Student: A histidine on one helix marks this site on nitrogen regulatory protein P-II from Blautia, and the binder is an antibody Fv.

Target: MKEIIAIIRPSMVEDTKKALEAVGLPAFTGRKVVGRGKAAVNITQSNLTMVKSDMVPKRMFIIAVKDEDVDKVIHAVTLVNSTGMPGDGRIFVLPITDTYRISAGRKL

Starting design: VH: EVQLVESGAEVVKPGASVKMSCKASGYTFTNYLMHWIKQTPGQGLEWIGAIYPGAGLKSYTQKFKVKATLTSDKSSSTAYMQLSSLTSEDSAVYFCARSPKGNGRLMAYWGQGTSVTVSS VL: DIVMTQSPASLTVSLGQRATISCRASKSLYKGDYNMLHWYQQRPGQPPKLLIYLASNLQSGVPARFNGSGSGTDFTLNIHPVEEEDAATYYCQHEEVLQYTFGSGTKLEIK

In silico complex, binder last:
């Protein structure tokens, strides 16, 4: 199994949910996060009254899928969120060593 | 260089099926979304659907969900579209188009089109 | 369902002058920090060619005389100065997840 972490624009959450449903993989865990892009932030500025946030609101999707379904998730998320412009987000794919179902109290 | 070469013109009878091809070269076929677009003679562009050859994922406009079938062959880098139960309203030019890198919803590279004529 | 209204249906412009083509959507196309509206050119006997994406960004290899503008529901393609090679049909296109809608087209003729 793989864990997919998708960090996307908050405005794209509903469309991303629809795209995951459309590929038969609707399950995810989501949370609000903040992110910093590649643009450098000069925090040495002495403007104390203007806390210029270089931390942009984002939404994180955590999706656990079988290895054979990884490409479906990547396609669905990329289709919705890709504009070719800055801020499109990022997808991380990580291996899952073990999974357990809490209701069964056992390894899956 | 990205190239999309479509199959030749087709003249078919009502009620038949037709399968057209779009052979891709100059890029990794499995990494990009392939779109199909219908152009009615004289005007009008309609998006039919798209296929992601890497995962075999497909999406269709509702109008074409029954009419069109999208497939691909990774080994030949070729996308296919089959149209079924043809009527005169299916007479059109059909394009394949590839998305640019970084945006799967754009149509940056186009084939030359396949003309389909449905005649009795 | 979004209705895309493109005007005029055709126009004739003198060489070197300005051509202005409008595209109006039945609801705002602003999503994900960008306007989801693109412009395509189709010369006679050729496939469509992407000109402008996300309302105002020129595709690579497109001359600077093409300019896209607008936001929300109202968008404009300007061509200035018009050259003979610009004789074509121009389509606006809206995109939404799993849905792509083209305008009816604007035919540009050069006199």
């Amino acid at each position: 199994m793989k864990e997919i972490i998708a960090i996307i624009r908050p405005s794209m959450v509903e469309d991303t949910k629809k795209a995951l449903e459309a590929v038969g993989l609707p399950a995810f865990t989501g949370r609000k996060v903040v992110g910093r892009g590649k643009a450098a932030v000069n925090i040495t500025q002495s403007n104390l009254t203007m806390v210029k946030s270089d931390m942009v609101p984002k939404r994180m999707f955590i999706i656990a899928v079988k290895d054979e379904d990884v490409d479906k998730v990547i396609h669905a998320v990329t289709l919705v969120n890709s504009t070719g412009m800055p801020g499109d987000g990022r997808i991380f794919v990580l291996p899952i060593t073990d999974t357990y179902r809490i209701s069964a109290g056992r390894k899956l | 260089e990205v190239q999309l070469v479509e199959s030749g013109a087709e003249v078919v009878k009502p009620g038949a099926s037709v399968k057209m091809s779009c052979k891709a070269s100059g890029y990794t076929f499995t990494n990009y979304l392939m779109h199909w677009i219908k152009q009615t003679p004289g005007q009008g562009l309609e998006w039919i659907g798209a296929i992601y050859p890497g995962a075999g994922l497909k999406s269709y406009t509702q109008k074409f969900k029954v009419k069109a079938t999208l497939t691909s062959d990774k080994s030949s880098s070729t996308a296919y579209m089959q149209l079924s139960s043809l009527t005169s309203e299916d007479s059109a030019v059909y394009f394949c188009a590839r998305s640019p890198k970084g945006n799967g919803r754009l149509m940056a590279y186009w084939g030359q089109g396949t003309s389909v004529t449905v005649s009795s | 369902d979004i209705v895309m209204t493109q005007s005029p249906a055709s126009l004739t412009v003198s060489l070197g002058q300005r051509a202005t083509i409008s595209c109006r959507a039945s609801k705002s196309l602003y999503k994900g920090d960008y306007n989801m509206l693109h412009w395509y050119q189709q010369r006679p006997g050729q496939p469509p060619k992407l000109l402008i994406y996300l309302a105002s960004n020129l595709q690579s290899g497109v001359p600077a005389r093409f300019n896209g503008s607008g936001s929300g529901t109202d968008f404009t393609l300007n061509i200035h100065p018009v050259e003979e090679e610009d004789a074509a049909t121009y389509y606006c296109q809206h995109e939404e997840v799993l849905q792509y809608t083209f305008g009816s087209g604007t035919k540009l003729e050069i006199k």

How do they meet?

Tutor: Every structure and binding outcome here is computed, not measured. Numbering runs sequentially along each chain. Heavy-chain Tyr52 and Leu57 rest against that histidine, target His75, while CDR-H3 hydrogen-bonds along target Leu79 to Gly84. Light-chain Lys31 and Asp33 form salt bridges with target Asp15 and Arg9, and light-chain Tyr34 lies on target Met85.

Student: With heavy-chain G104F, does the binder become less sticky?

Tutor: No, it is predicted to become stickier, and this mutant becomes the reference. The CDR-H3 glycine only grazes target Leu79 and Ser82. Phenylalanine packs against target Thr78 and Leu79, and its backbone hydrogen-bonds to Ser82, although its neighbours lose their bonds there. The ring probably helps by covering nonpolar surface.

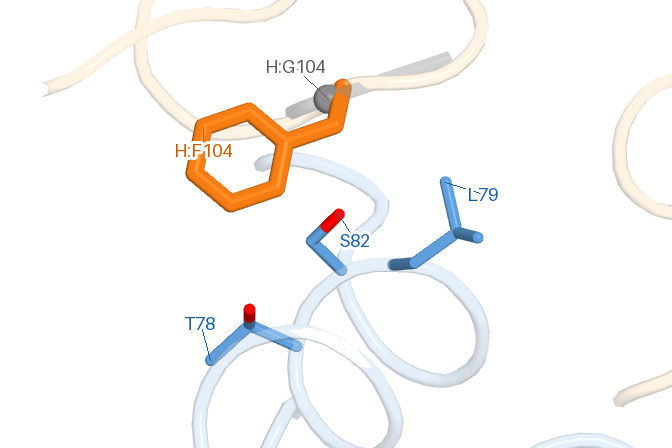
Heavy-chain G104F beside target Thr78, Leu79 and Ser82, with the old side chain gray, the new one orange and target residues blue. Throughout, dashed lines are the polar contacts of just the one model drawn; some don't hold up in repeat predictions, and the text doesn't count them.

Student: Is heavy-chain Y52T + light-chain Y34I + light-chain Y53Q better, worse or a tie?

Tutor: Worse, by prediction. Heavy-chain Thr52 loses the tyrosine's contact with target His75. Light-chain Ile34 keeps target Thr83 but loses Met85, and framework position 53 remains marginal. Smaller side chains may fall short, but the substitutions cannot be judged separately.

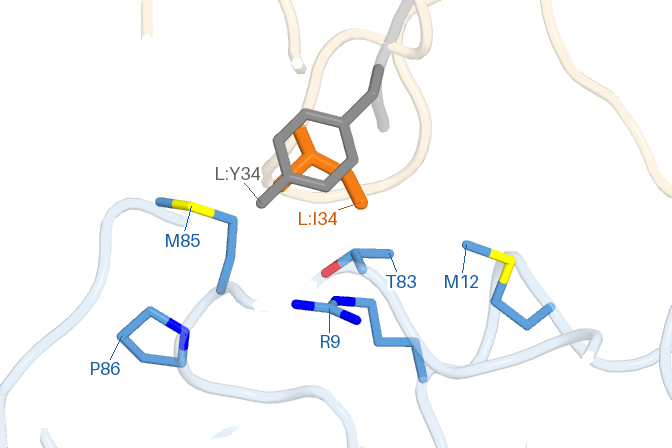
Light-chain Y34I with target Arg9, Met12, Thr83, Met85 and Pro86.

Student: In the model, does light-chain Y34R tighten or loosen the complex?

Tutor: It loosens the modelled complex. The CDR-L1 tyrosine's packing on target Thr83 and Met85 disappears, and arginine sits near target Arg9. Lost packing and repulsion between positive charges probably both contribute.

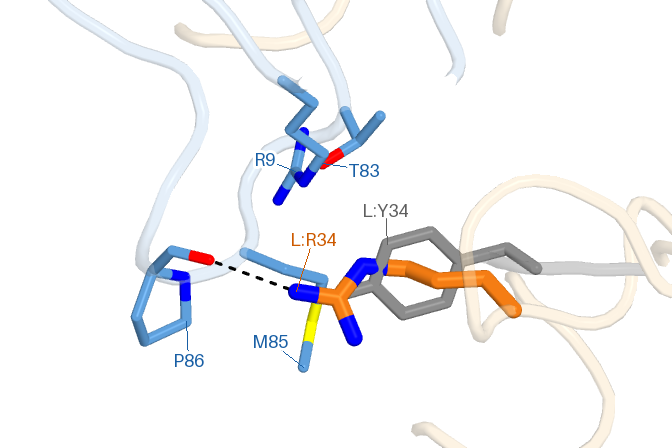
Light-chain Y34R with target Arg9, Thr83, Met85 and Pro86.

Student: Does heavy-chain K58I + light-chain Y34H make it less sticky?

Tutor: No, about equally sticky in the prediction, so the reference stays. Histidine, another flat ring, preserves the packing on target Thr83 and Met85. Heavy-chain position 58 has no lasting contact with either side chain.

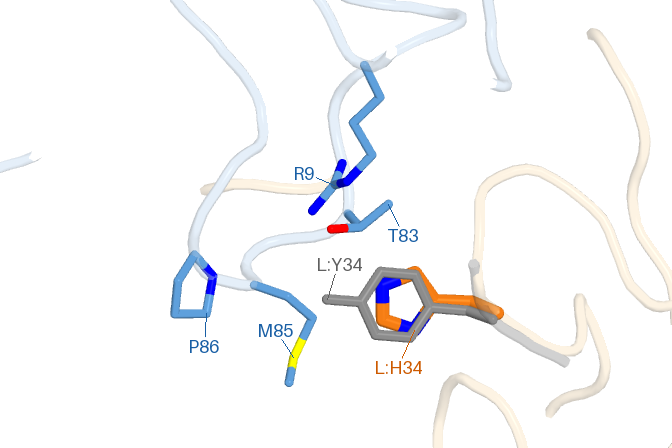
Light-chain Y34H with target Arg9, Thr83, Met85 and Pro86.

Student: How would you tag light-chain K31R + Y34K + L98S?

Tutor: Far worse, computationally. In the reference, Lys31 pairs with target Asp15, Tyr34 covers target Thr83 and Met85, and Leu98 touches target Leu79. The mutant cannot be placed reliably, so its contacts are unknown. Lysine near target Arg9 might repel, but no single substitution can be blamed.

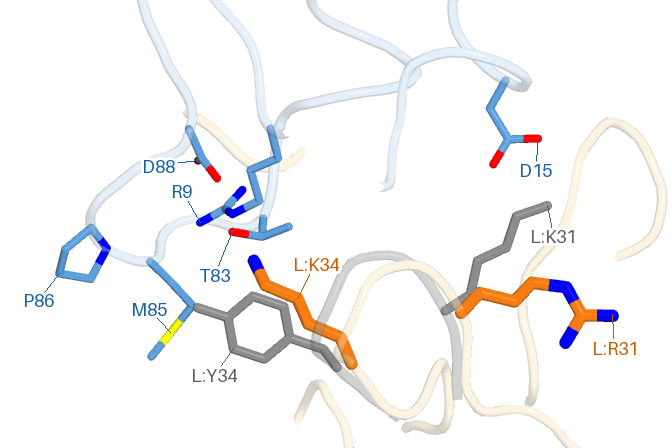
Light-chain Y34K and K31R, laid onto the earlier design's pose, with target Arg9, Asp15, Thr83, Met85, Pro86 and Asp88.

Student: Does heavy-chain N31Y tighten or loosen things?

Tutor: Neither; the modelled binding is essentially unchanged. This CDR-H1 position makes no consistent target contact as asparagine or tyrosine.

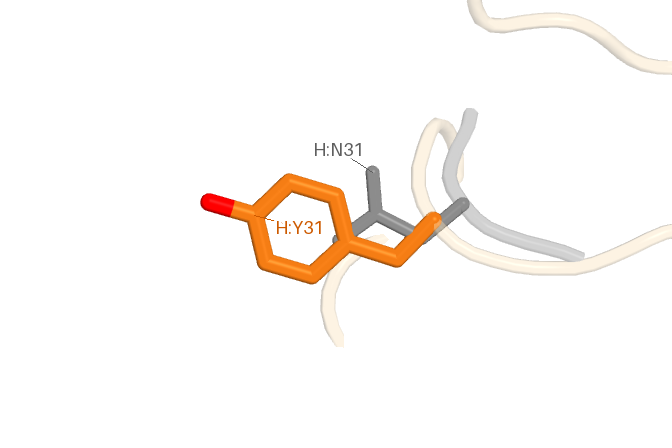
Heavy-chain N31Y, with no target residue close enough to draw.

Student: Is heavy-chain Y52H + light-chain M36I less sticky?

Tutor: No, it is predicted to be stickier, and both substitutions carry forward. Heavy-chain His52 packs on target His75 as tyrosine does, and light-chain position 36 stays off the target. Nearby, heavy-chain Asn31 gains target His75, heavy-chain Leu33 gains target Leu79, and heavy-chain Leu57 moves from His75 to target Ala22. The loops may settle better, though which substitution does this is unclear.

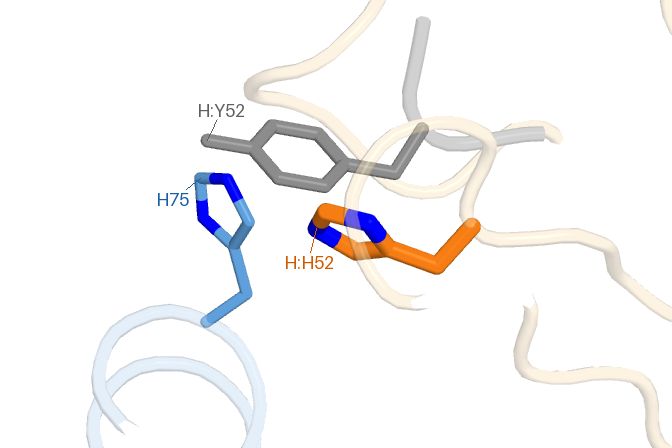
Heavy-chain Y52H with target His75.

Student: Better, worse or tie for heavy-chain N31Y + G54L?

Tutor: Worse, in the prediction. Asn31 now touches target His75, and tyrosine loses that contact. Gly54 skims target Lys72 and His75, but leucine finds no stable partner. Heavy-chain Leu33 also leaves target Leu79, suggesting that the added bulk shifts the fit.

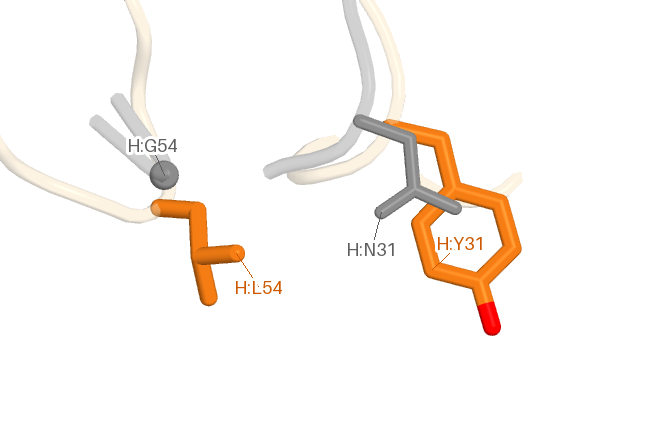
Heavy-chain G54L and N31Y, with the old binder laid onto the new pose and no target residue close enough to draw.

Student: Does heavy-chain G54S + light-chain N57M tighten or loosen the complex?

Tutor: It loosens the computed complex. Heavy-chain Ser54 only brushes target His75, and light-chain Met57 lies on target Met85 just as asparagine does. Heavy-chain Asn31 and Leu33 lose their contacts, for reasons the substituted positions don't reveal.

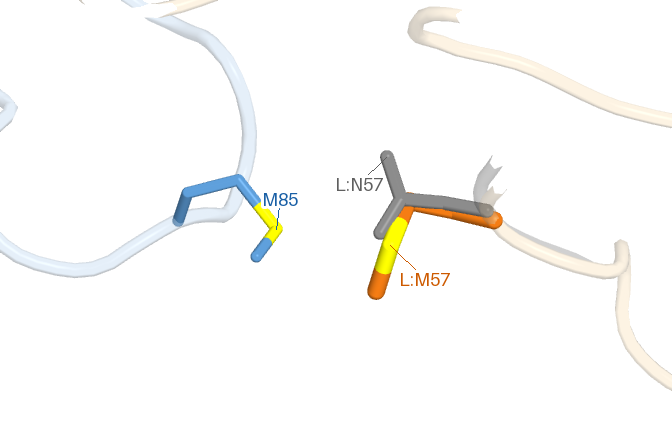
Light-chain N57M with target Met85.

Student: With heavy-chain N31Y + heavy-chain G54L + light-chain Y34H, is it less sticky?

Tutor: Yes, much less sticky, by prediction. Heavy-chain Tyr31 and Leu54 both meet target His75, and light-chain His34 keeps target Thr83 and Met85. However, heavy-chain Arg105 loses its hydrogen bonds to the backbone of target Leu79 and Ser82. The new packing may come at the expense of CDR-H3's fit.

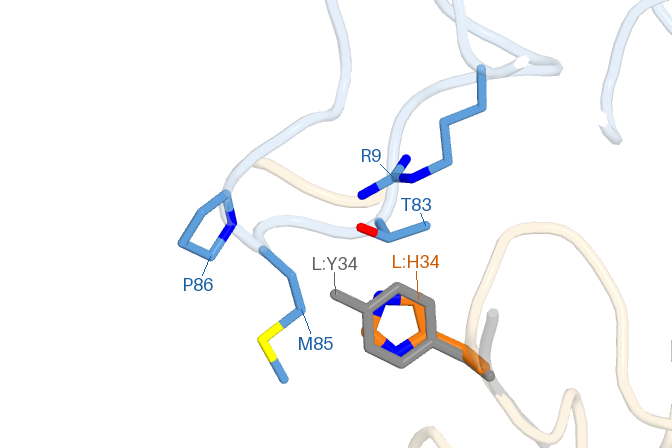
Light-chain Y34H with target Arg9, Thr83, Met85 and Pro86.

Student: How would you tag light-chain Y34H alone?

Tutor: Worse, in the model. Histidine retains tyrosine's contacts with target Thr83 and Met85, so the local packing doesn't explain it. Farther away, heavy-chain Asn31 and Leu33 lose target His75 and Leu79, hinting at a shifted pose.

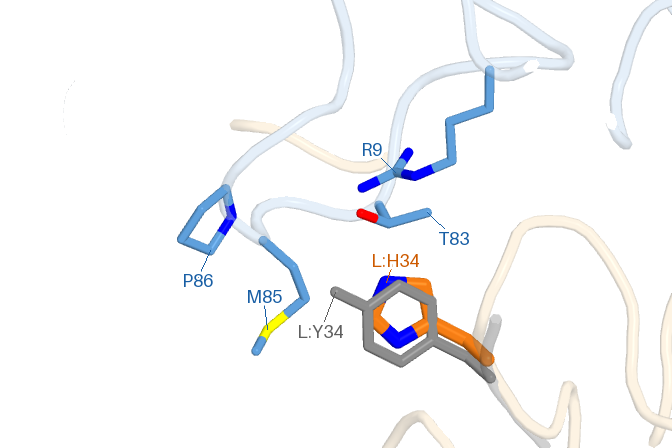
Light-chain Y34H with target Arg9, Thr83, Met85 and Pro86.

Student: Does heavy-chain F104G tighten or loosen it?

Tutor: It greatly loosens the modelled complex. Phenylalanine covers target Thr78, Leu79 and Ser82, whereas glycine scarcely reaches Leu79. Heavy-chain Arg105 also loses its hold on Leu79. This reversal isolates the ring's contribution, which probably includes steadying the loop.

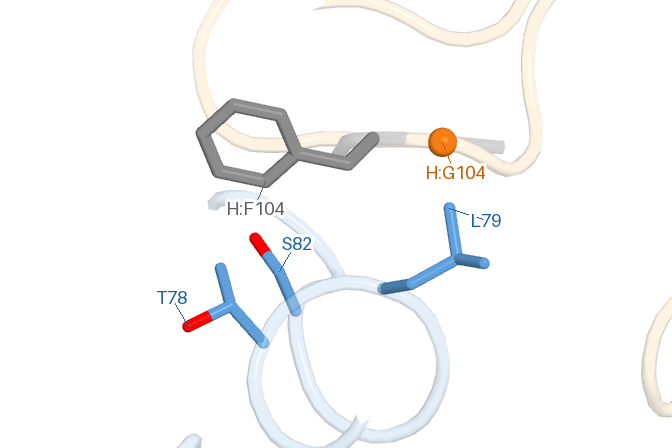
Heavy-chain F104G with target Thr78, Leu79 and Ser82.

Student: Does heavy-chain G54L + A55L + M107I make the binder less sticky?

Tutor: No, it is predicted to be stickier, and this mutant is the new reference. In CDR-H2, glycine and alanine only skim the target. Leu54 now packs on target Asp71 and His75, and Leu55 on target Val23, Lys72, His75 and Ala76. Ile107, like the methionine, stays off the target. Heavy-chain His52 leaves His75 while heavy-chain Asn31 hydrogen-bonds to it. The leucines plausibly fill space against the helices, though Ile107 may contribute indirectly.

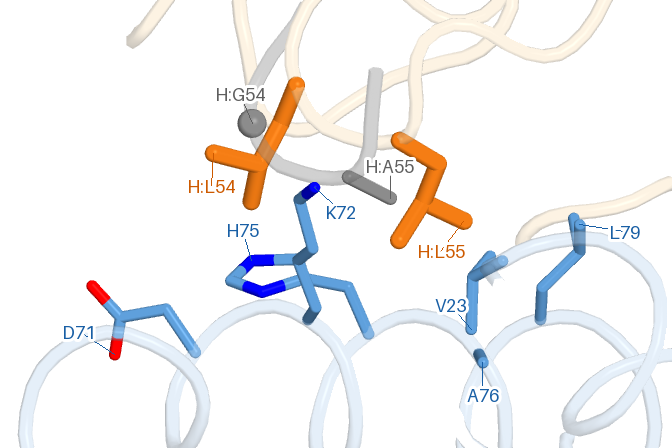
Heavy-chain A55L and G54L with target Val23, Asp71, Lys72, His75, Ala76 and Leu79.

Student: On this reference, is light-chain Y34H better, worse or a tie?

Tutor: A predicted tie, so tyrosine stays. Here tyrosine packs on target Met85 and hydrogen-bonds to the backbone of target Pro86. Histidine loses that bond but touches target Thr83 as well as Met85. Light-chain Gly32 gains backbone hydrogen bonds to target Arg9 and Ser11, which may compensate.

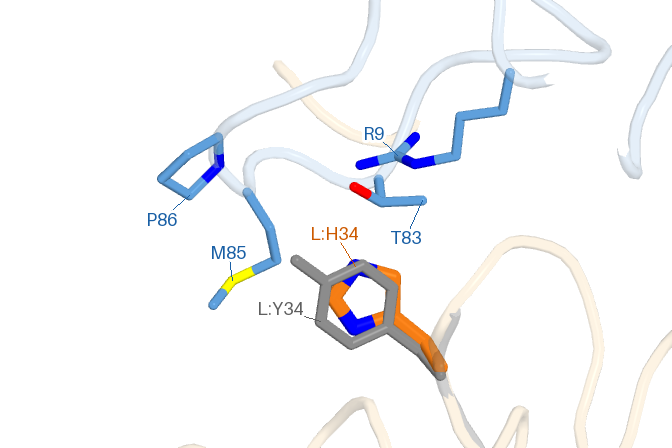
Light-chain Y34H with target Arg9, Thr83, Met85 and Pro86.

Student: Does heavy-chain N31Y + light-chain Q99K tighten or loosen the complex?

Tutor: Neither; the computed binding is about the same. Heavy-chain Tyr31 still packs on target His75 but gives up asparagine's hydrogen bond, which therefore seems dispensable. Light-chain position 99 stays clear of the target.

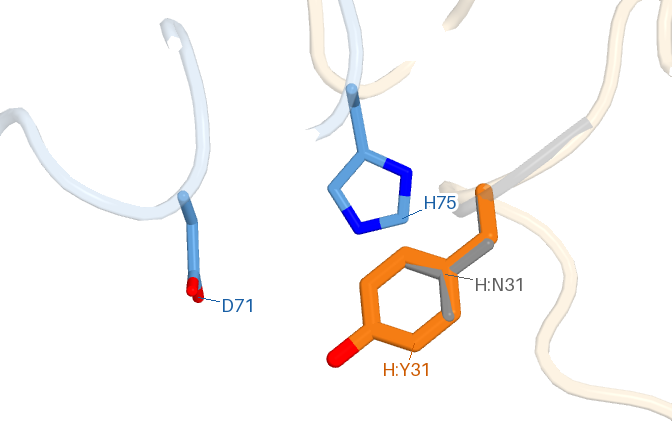
Heavy-chain N31Y with target Asp71 and His75.

Student: Is light-chain Q59A less sticky?

Tutor: No, it is predicted to be about equally sticky. Neither side chain at this CDR-L2 position engages the target, so there is little to lose.

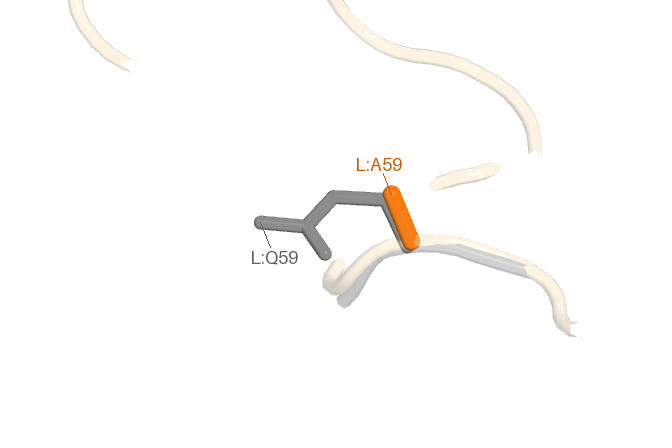
Light-chain Q59A, with no target residue close enough to draw.

Student: What tag does heavy-chain L54G + L55A get?

Tutor: Far worse, by prediction. The leucines' packing on target Val23, Asp71, Lys72, His75 and Ala76 dwindles to glancing contact. Ile107 is still present, so the leucine pair matters, although their individual shares remain unresolved.

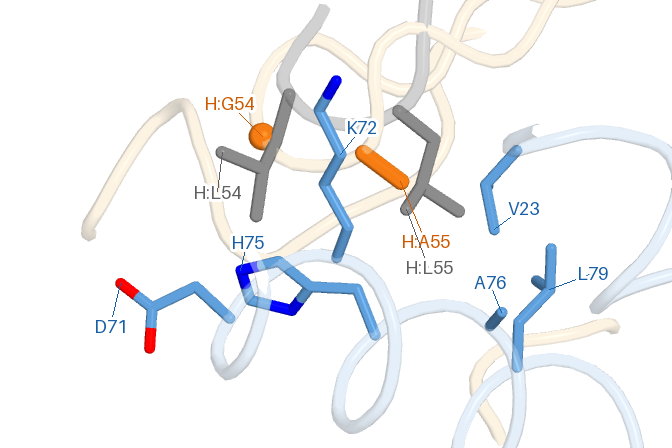
Heavy-chain L55A and L54G with target Val23, Asp71, Lys72, His75, Ala76 and Leu79.

Student: Does heavy-chain L57I + light-chain N57D tighten or loosen it?

Tutor: It loosens the modelled complex. Heavy-chain Ile57 keeps target Ala22 but loses the leucine's contact with Val23. Light-chain Asp57 hardly meets target Met85, where asparagine packs. Heavy-chain Arg105 also loses hydrogen bonds to target Leu79 and Ser82. Either the altered branching or a charge beside methionine could be responsible.

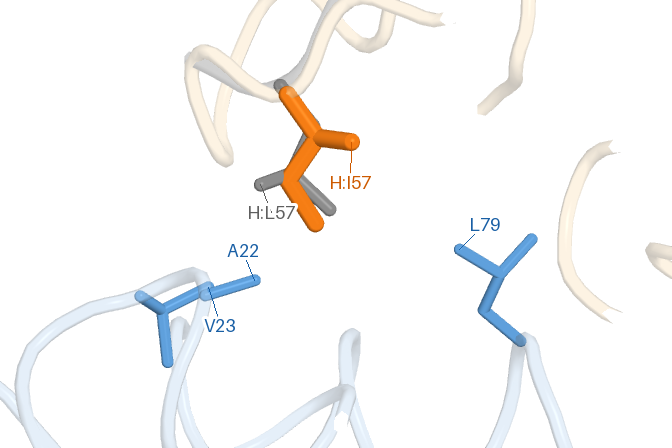
Heavy-chain L57I with target Ala22, Val23 and Leu79.

Student: Which design comes out best overall?

Tutor: The one carrying heavy-chain Y52H + G54L + A55L + G104F + M107I and light-chain M36I. It is predicted to bind far better than the start, with moderate confidence in its interface.

Final design: VH: EVQLVESGAEVVKPGASVKMSCKASGYTFTNYLMHWIKQTPGQGLEWIGAIHPLLGLKSYTQKFKVKATLTSDKSSSTAYMQLSSLTSEDSAVYFCARSPKGNFRLIAYWGQGTSVTVSS VL: DIVMTQSPASLTVSLGQRATISCRASKSLYKGDYNILHWYQQRPGQPPKLLIYLASNLQSGVPARFNGSGSGTDFTLNIHPVEEEDAATYYCQHEEVLQYTFGSGTKLEIK

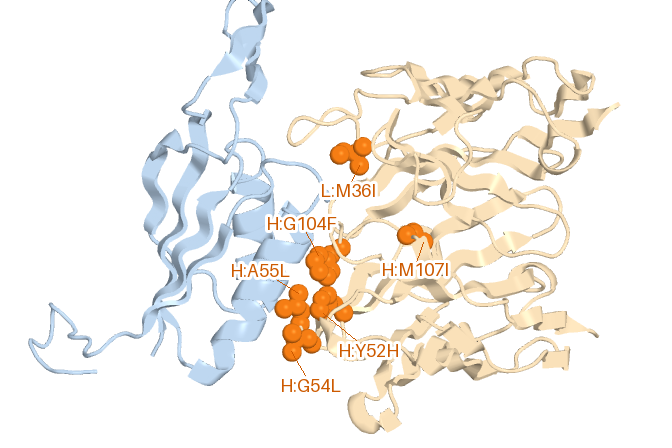
The whole final complex, with the target pale blue, the binder pale orange and side chains that differ from the start as orange spheres.

Student: So what does this target want from a binder?

Tutor: The predictions favor nonpolar bulk against its helices: phenylalanine at heavy-chain 104 over target Thr78 and Leu79, and leucines together at heavy-chain 54 and 55 around target His75. Heavy-chain Leu57 extends that packing to target Ala22 and Val23.

The favored design also keeps heavy-chain Arg105 hydrogen-bonded to the backbone of target Leu79, Val80 and Ser82, and light-chain Lys31 and Asp33 paired with target Asp15 and Arg9, though none of these is tested alone. Light-chain 34 prefers a ring on target Met85, with tyrosine the safest choice and histidine matching it only in some backgrounds.

The predictions argue against a positive charge at light-chain 34, near target Arg9, against shrinking heavy-chain 104 or the leucine pair, and against combinations that pull heavy-chain Arg105 off the target backbone.